# Tuning a minibinder against a DUF4194 protein

The target, a DUF4194 domain-containing protein from Salinispira pacifica: MSIMDETNSELSDVLITLLKGTWILRHGDQKQQRLWAILKKRLKAVSNHLELLRLKLIVDEVEGFAHLRGMDIEEGGEGPRLTMRTQLPYRVSYLLVMLRKMLDEYDASDGSHRCVVSTEVIFDRIRLANKDGTNKARMKDEFSADLKKVKDMGFISPIPGDKERVEISRVIKAYVDAALVSSMAEQLEIYAEYANKRYGDSEGAPSE

The starting minibinder, 69 residues long: RPYVYFEQRRRSSSSSGSSSPVSTLYFDVDAEDADEFARRIAKTAEPNLITIIRIFDADGNVLRERTIR

Co-folded model of the target and the binder:
């Protein structure tokens, strides 16, 4: 049995969590709160180890989250980067934008700390924003998968005993700026056009 | 699989480099298309944000990076 002192074990716990692509949330569950405390205590050590892997640690104490981004060339040179396993399909990015808008609307109208929304309302907004007239059943299957990915990342939480509603985590503000909605629509259209030209004759060709 | 990474940041980043990106997107593309796709997506860069476009090969190596300030 390798005997690792408590300090190194705590450092490993934080580093491995971040490297798996999981955000560390100050107001998460008990495990998350422990990781947050270790991160704050060992901030320089965590950052130094990640820099060896050409990763930057992002910490926002006000909103209470920590996560990683890759170094750009000026920061880390041209050497290899770790492939981030949490690639976001453009549909998931669009869903995140819609969730951010709903959070802003909630804050403007009712203004509590917990934003709970109906998944059917979320789906309806996605459907209405999609001008392609796509099959509703296929859209619903895609939505369910996208929602699960957003939940797995920590941006929404299930409500115990309630299959119809989810809580939107305020950390979504760190991922989506309100000013991005129009540019994101343009970016999605560019990719859709590319994907259609490249794979449009090959029905069902996945982007991932 | 090769991909194009698209990131936007606020300009007021400190020298510590700790600013969170305001947008990150990944676009799976064929290798021969990556440069052209990157040029097209670059035109969507918000002028008040710093935009980073990075092309990766299937092994995660950075083939090219472009910063639009």
């Amino acid at each position: 049995m390798s005997i690792m002192d408590e300090t190194n074990s705590e450092l490993s716990d934080v580093l491995i969590t971040l490297l798996k692509g999981t955000w560390i949330l100050r107001h998460g569950d008990q495990k998350q709160q422990r990781l947050w405390a270790i991160l704050k205590k060992r901030l320089k050590a965590v950052s130094n180890h990640l820099e060896l892997l050409r990763l930057k640690l992002i910490v926002d104490e006000v909103e209470g989250f920590a996560h990683l981004r890759g170094m750009d060339i000026e920061e880390g040179g041209e050497g290899p980067r770790l492939t981030m396993r949490t690639q976001l399909p453009y549909r998931v990015s669009y869903l995140l934008v819609m969730l951010r808008k709903m959070l802003d609307e909630y804050d403007a109208s009712d203004g509590s700390h917990r934003c709970v929304v109906s998944t059917e309302v979320i789906f309806d907004r996605i459907r209405l924003a999609n001008k392609d007239g796509t099959n509703k059943a296929r859209m619903k299957d895609e939505f369910s998968a996208d929602l699960k990915k957003v939940k797995d990342m920590g941006f929404i939480s299930p409500i115990p005993g309630d299959k119809e509603r989810v809580e939107i985590s305020r950390v979504i503000k760190a991922y989506v700026d309100a000013a991005l909605v129009s540019s994101m629509a343009e970016q999605l259209e560019i990719y859709a056009e590319y994907a259609n030209k490249r794979y449009g004759d090959s029905e069902g060709a996945p982007s991932e | 699989r090769p991909y194009v990474y698209f990131e936007q940041r606020r300009r007021s980043s400190s020298s510590s480099g700790s600013s969170s990106p305001v947008s990150t997107l990944y676009f799976d593309v064929d290798a021969e298309d990556a440069d052209e796709f990157a040029r097209r997506i670059a035109k969507t860069a918000e002028p008040n944000l710093i935009t980073i476009i990075r092309i990766f090969d299937a092994d995660g190596n950075v083939l090219r990076e472009r910063t639009i300030r």

The site centres on a target helix running through M184, Q187, Y191, Y194 and R198. The binder meets it with its second strand, its helix and the loop between them. All structures and outcomes here are computed, so each verdict reflects a prediction rather than a measured affinity.

Each round mutates the parent sequence, the best design so far. Mutations carry forward only when predicted binding improves.

## Round 1: S20P and Y26R

Problem: What do S20P in a loop and Y26R in the second strand do together?

Solution: Predicted affinity decreases. P20 settles against target I58, but R26 loses the tyrosine's light contact with target M84 and L88. Neither mutation can be blamed alone.

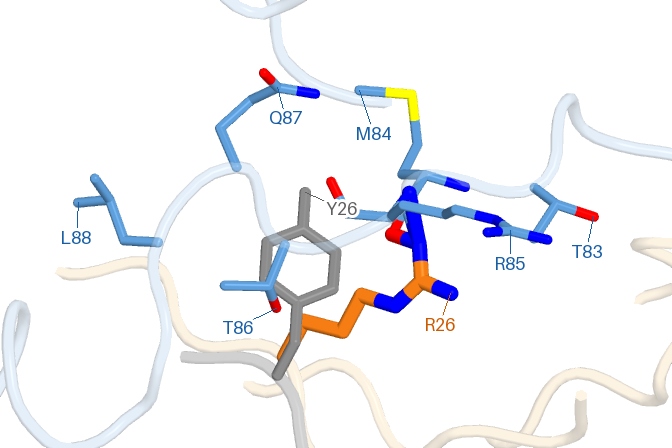
Y26R is shown with the old side chain gray, the new one orange, and target residues including M84, R85 and L88 blue. Dashes in these pictures mark polar contacts in a single prediction; the discussion ignores those that don't recur across predictions.

## Round 2: D30E

Problem: How does D30E, just before the binder's helix, fare?

Solution: The modelled interaction gets stronger, and E30 joins the parent sequence. It keeps the hydrogen bonds to target Y194 and Y199 and still lies against R198, although that salt bridge goes. The extra methylene plausibly helps by bringing new packing with target Y199 within reach.

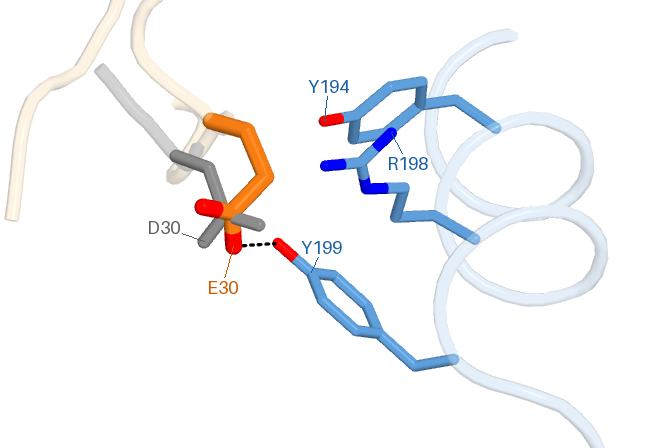
D30E appears beside target Y194, R198 and Y199.

## Round 3: Y26I

Problem: What follows from Y26I in the second strand?

Solution: The variant is expected to be a weaker binder. In this parent, Y26 rests on target T83, M84, R85 and L88 and hydrogen-bonds to the M84 backbone. Isoleucine, shorter and lacking a hydroxyl, only grazes that patch.

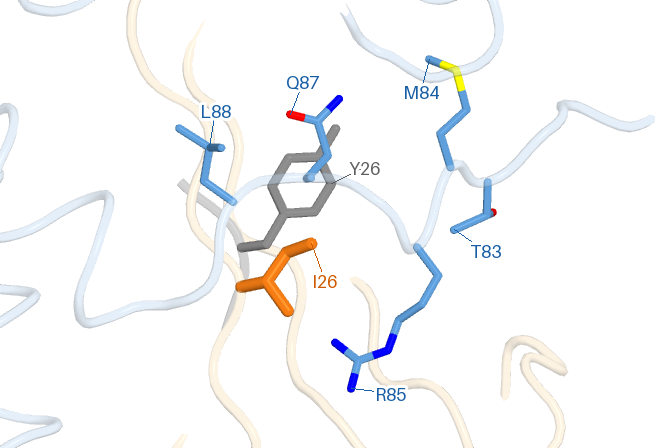
Y26I is drawn with target T83, M84, R85 and L88.

## Round 4: F27H and D33A

Problem: What happens with F27H in the second strand and D33A in the helix?

Solution: Predicted affinity decreases sharply, and no reliable complex emerges. F27 had packed against target Q187 and Y191, while D33 hydrogen-bonded to target Y194 and paired with R198. Either the more polar ring or the missing carboxylate could be responsible.

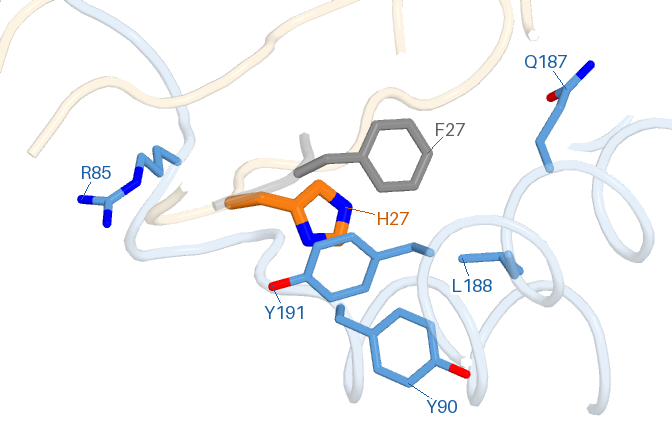
F27H is overlaid on the parent's pose near target Q187 and Y191.

## Round 5: L25W

Problem: How does the second strand take L25W?

Solution: The modelled interaction gets weaker. Tryptophan keeps leucine's contacts with target M184, Q187 and L188 and adds S93, V97 and a hydrogen bond to Q187. However, binder F27 loses target Q187, suggesting that the bulky ring disturbs its neighbours.

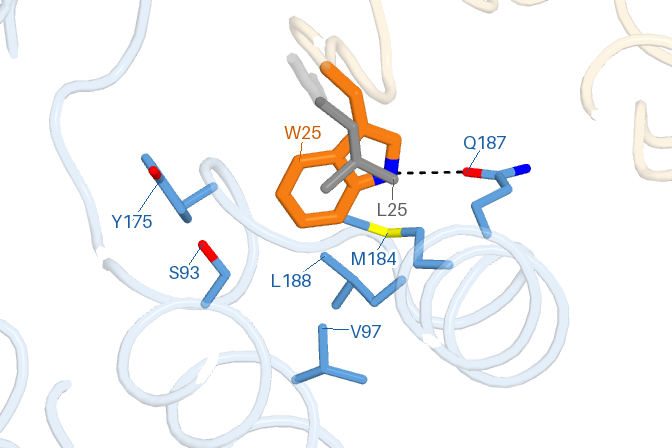
L25W sits among target S93, V97, M184, Q187 and L188.

## Round 6: E46Q and L49E

Problem: What is the effect of the loop mutations E46Q and L49E?

Solution: A weaker binder is expected. Q46 gives up glutamate's hydrogen bond to target S183 and its contact with L180. E49 still touches target L180, placing a charge against a hydrophobic side chain. Both changes may contribute.

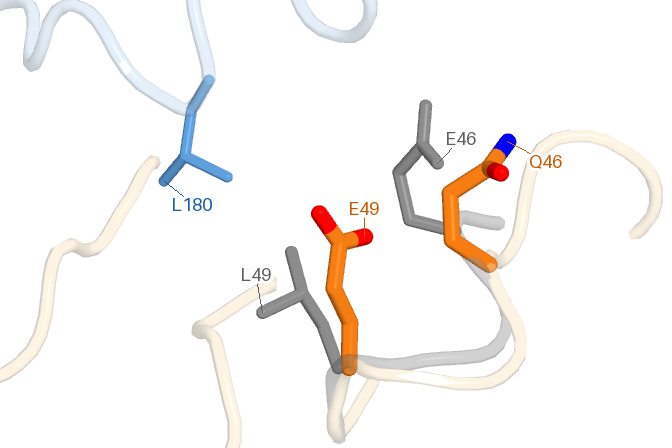
L49E and E46Q appear near target L180, with the old binder overlaid on the new pose.

## Round 7: F27T

Problem: What does the strand mutation F27T do?

Solution: The modelled interaction gets far weaker, leaving the binder's placement uncertain. Small, polar threonine probably cannot cover target Q187 and Y191 as the phenyl ring does.

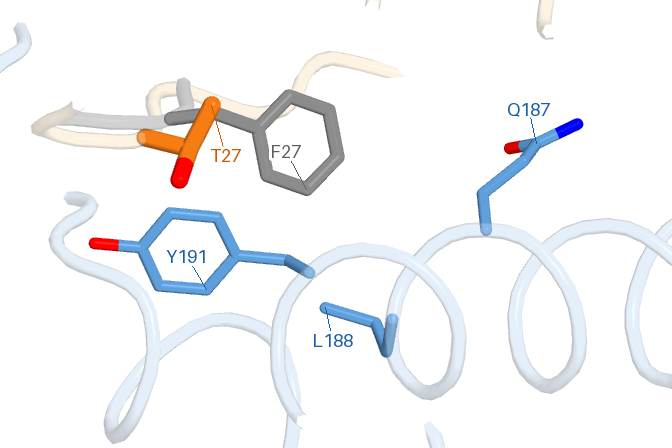
F27T is overlaid on the parent's pose beside target Q187, L188 and Y191.

## Round 8: L25F

Problem: How does L25F in the second strand compare with the parent?

Solution: Predicted affinity decreases. F25 gains target S93 but leaves Q187, while binder S23 and F27 lose target M184 and Q187 respectively. As with tryptophan, a ring here seems to unsettle the strand's packing.

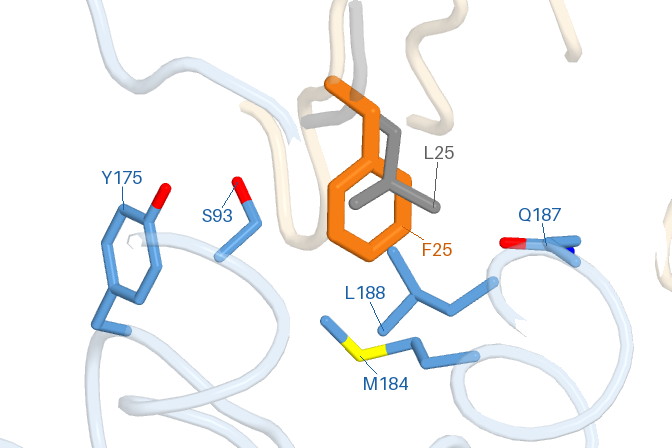
L25F is shown with target S93, M184, Q187 and L188.

## Round 9: F27L

Problem: What comes of F27L in the same strand?

Solution: This is expected to be a much weaker binder, with no dependable bound structure. Leucine is hydrophobic too, so the surface at target Q187 and Y191 apparently needs phenylalanine's size or flat shape as well.

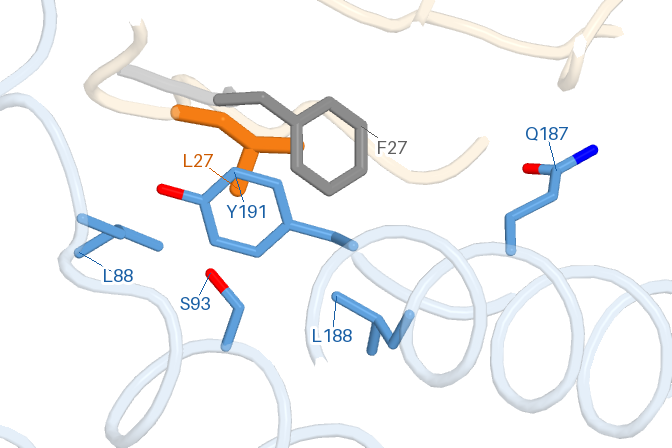
F27L appears with target Q187, L188 and Y191.

## Round 10: L25F and V29F

Problem: What if L25F is combined with the loop mutation V29F?

Solution: Predicted affinity falls steeply, and the binder cannot be placed reliably. L25F alone costs less, which implicates V29F or the combination. A ring may not fit where valine meets target Y194.

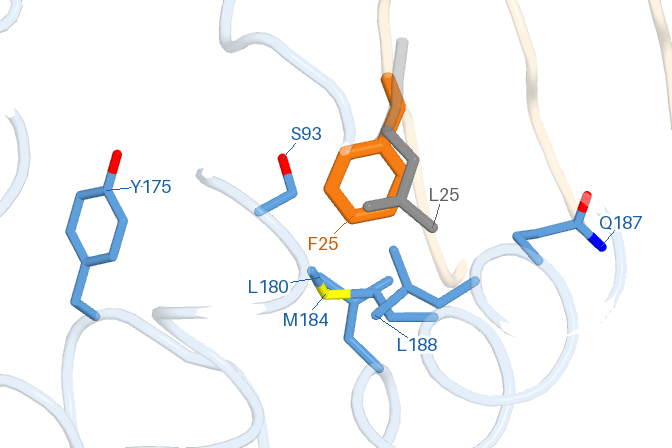
L25F is drawn among target Y175, M184, Q187 and L188.

## Round 11: S20E and Y26I

Problem: How does Y26I behave alongside the loop mutation S20E?

Solution: The modelled interaction weakens. Binder position 20 trades a hydrogen bond to target H67 for a salt bridge with K56. I26 again forfeits the tyrosine's packing, only brushing target M84, and the new charge pair evidently does not compensate.

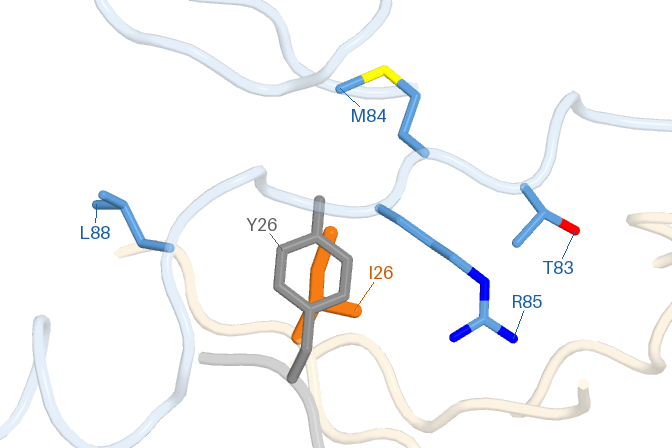
Y26I lies beside target T83, M84, R85 and L88.

## Round 12: V29R

Problem: What does V29R do in the loop before the helix?

Solution: Predicted affinity decreases greatly, with no trustworthy binding position. Compact valine had rested on target Y194, where a long, charged side chain is probably hard to accommodate.

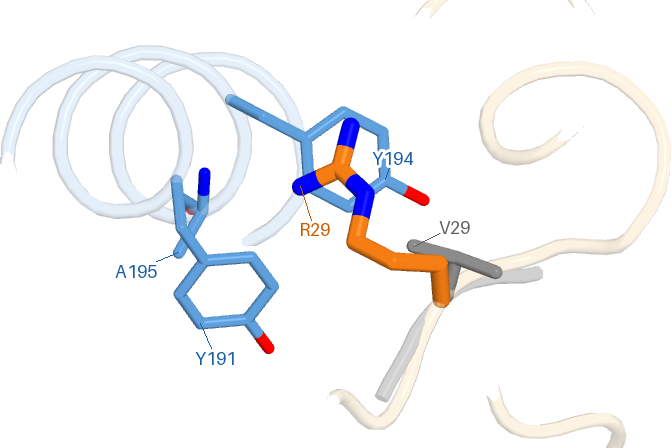
V29R is overlaid on the parent's pose near target Y191, Y194 and A195.

## Round 13: S23D and L25R

Problem: How does the second strand respond to S23D and L25R?

Solution: A far weaker binder is expected, and the complex is poorly defined. Both original residues touch target M184, and L25 also meets Q187 and L188. Burying charges on this largely nonpolar patch is likely costly, though the two effects are not separated.

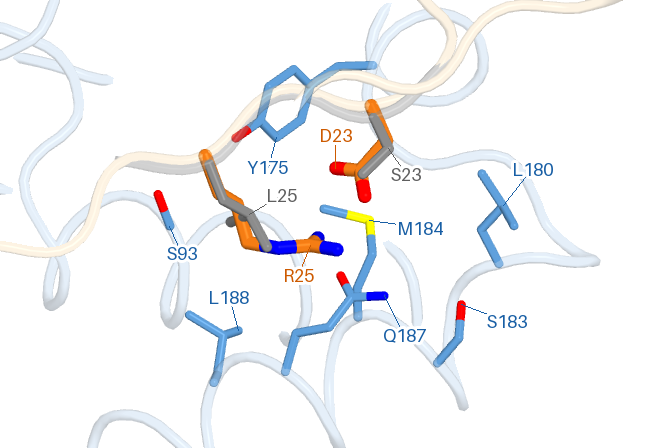
L25R and S23D are overlaid on the parent's pose around target M184, Q187 and L188.

## Round 14: F27M and G60L

Problem: What results from F27M in the strand and G60L in a later loop?

Solution: The modelled interaction gets much weaker, with no convincing arrangement of the chains. Methionine removes the ring from target Y191, and leucine may strain the turn where G60 hydrogen-bonds to the backbone of target R81. Earlier rounds make F27M a suspect, but G60L is not tested alone.

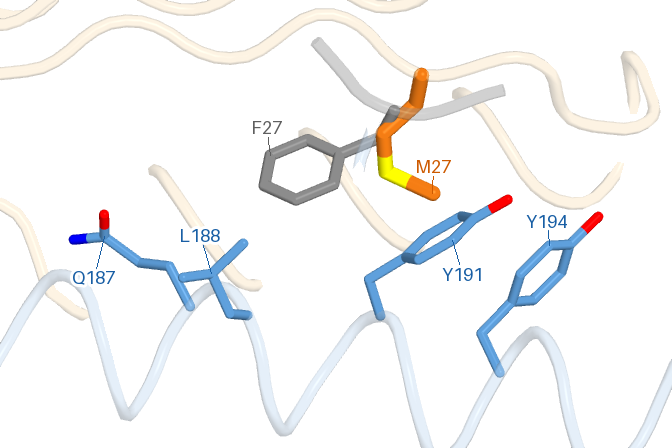
F27M is overlaid on the parent's pose by target Q187, Y191 and Y194.

## Round 15: P21F and T24V

Problem: What do P21F in a loop and T24V in the second strand do?

Solution: Predicted affinity increases, and both enter the parent sequence. Where proline touched target R69, F21 packs against A174, D177 and L180. V24 retains the backbone hydrogen bond to target Y175. Added hydrophobic contact and valine's preference for strands could each help.

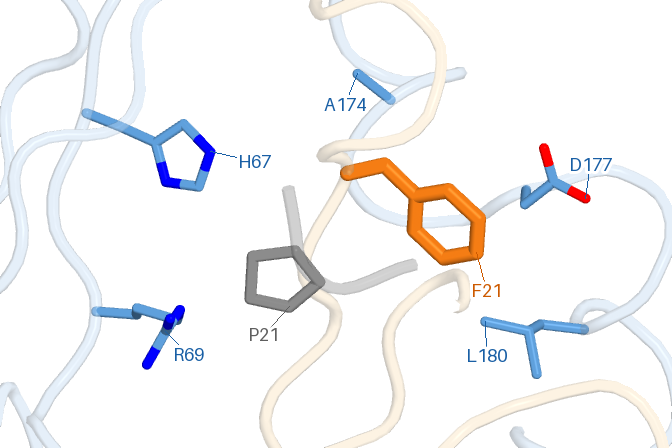
P21F is shown with target R69, A174, D177 and L180.

## Round 16: S23M and L25I

Problem: How do the strand mutations S23M and L25I fare?

Solution: The pair is expected to make a weaker binder. M23 spreads over target Y175, L180 and M184 but loses serine's hydrogen bond to the Y175 backbone. I25 exchanges target M184 and Q187 for S93 and L188. Either loss might outweigh the new packing.

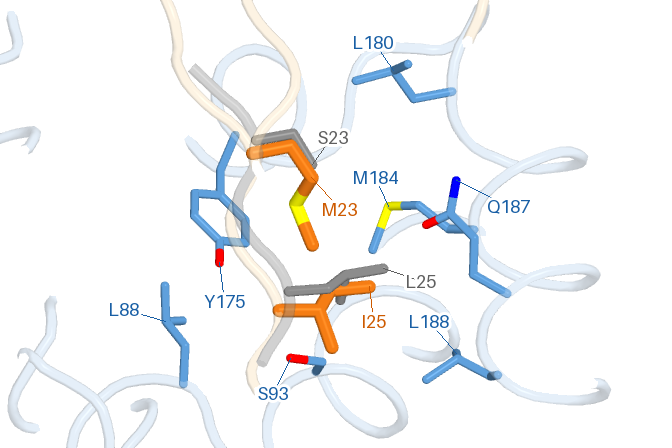
S23M and L25I appear among target S93, Y175, M184 and L188.

## Round 17: S18R and I41L

Problem: What follows from S18R in a loop and I41L in the helix?

Solution: The modelled interaction gets stronger, so both are kept. Serine only skimmed target D60, whereas R18 lies along target D60 and V62 and forms a salt bridge with E63. Binder G17 and S19 gain hydrogen bonds nearby, while F21 leaves target A174 and D177. L41 keeps target Q187 but loses I190. Arginine suits this acidic patch, although its share of the gain is not isolated.

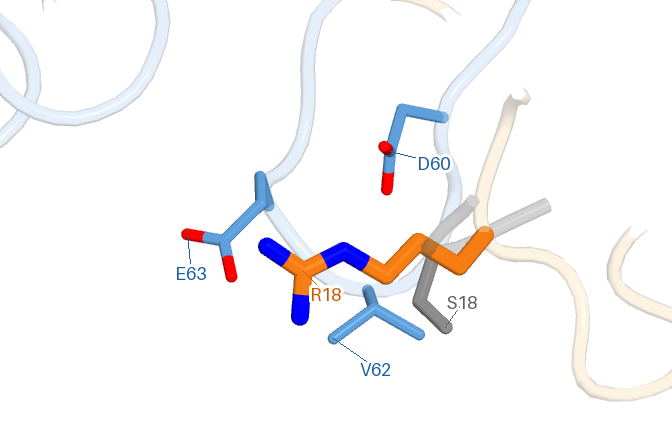
S18R is drawn beside target D60, V62 and E63.

## Round 18: D33G

Problem: What is the effect of D33G in the helix?

Solution: Predicted affinity decreases sharply, and the parent sequence stands. Glycine loses the hydrogen bond to target Y194 and the salt bridge with R198, and may loosen the helix. The binder shifts, and its R18 parts from target V62 and E63.

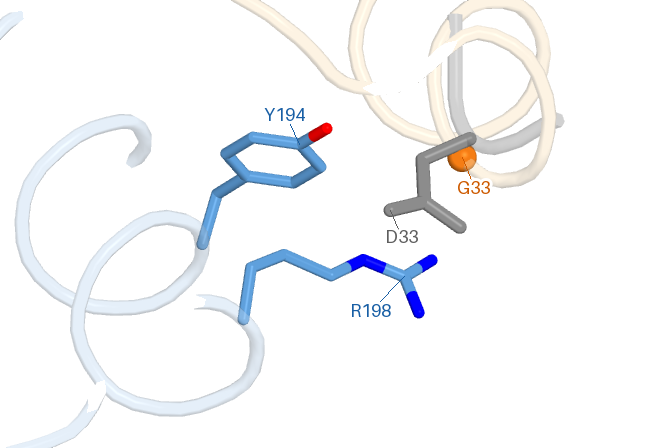
D33G appears near target Y194 and R198, with the old binder overlaid on the new pose.

## The design with S18R, P21F, T24V, D30E and I41L

The best design has a confidently modelled interface and is expected to be a far stronger binder than the start.

Its sequence: RPYVYFEQRRRSSSSSGRSSFVSVLYFDVEAEDADEFARRLAKTAEPNLITIIRIFDADGNVLRERTIR

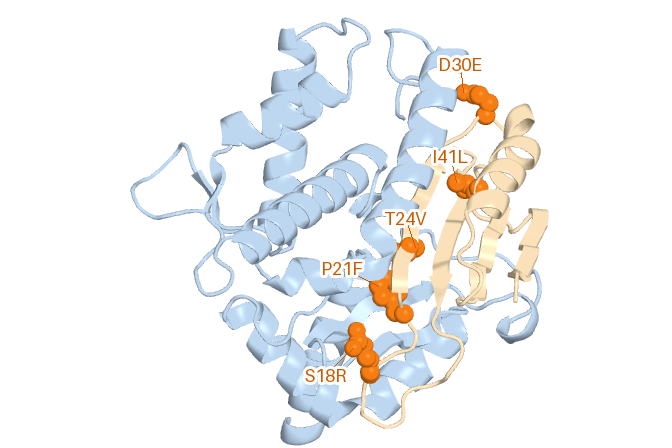
The final complex shows the target in pale blue, the binder in pale orange and the mutated side chains as orange spheres.

## What this target wants

The predictions favor a closely fitted core along the target helix: binder F27 against target Q187 and Y191, compact V29 on target Y194, and acidic D33 bridging target Y194 and R198. Beside these, they favor leucine at binder position 25 on target M184, and tyrosine at 26 against target M84, R85 and L88.

At the edges, predicted affinity rises with glutamate at binder position 30, which packs against target Y199. It also rises with two pairs: F21 with V24, and L41 with R18, which faces the acidic target D60 and E63.

The predictions disfavor replacing binder F27, even with another hydrophobic residue, removing the D33 side chain, and putting bulky or charged residues at 25 or 29. Extra contacts appear to help only while this core stays intact.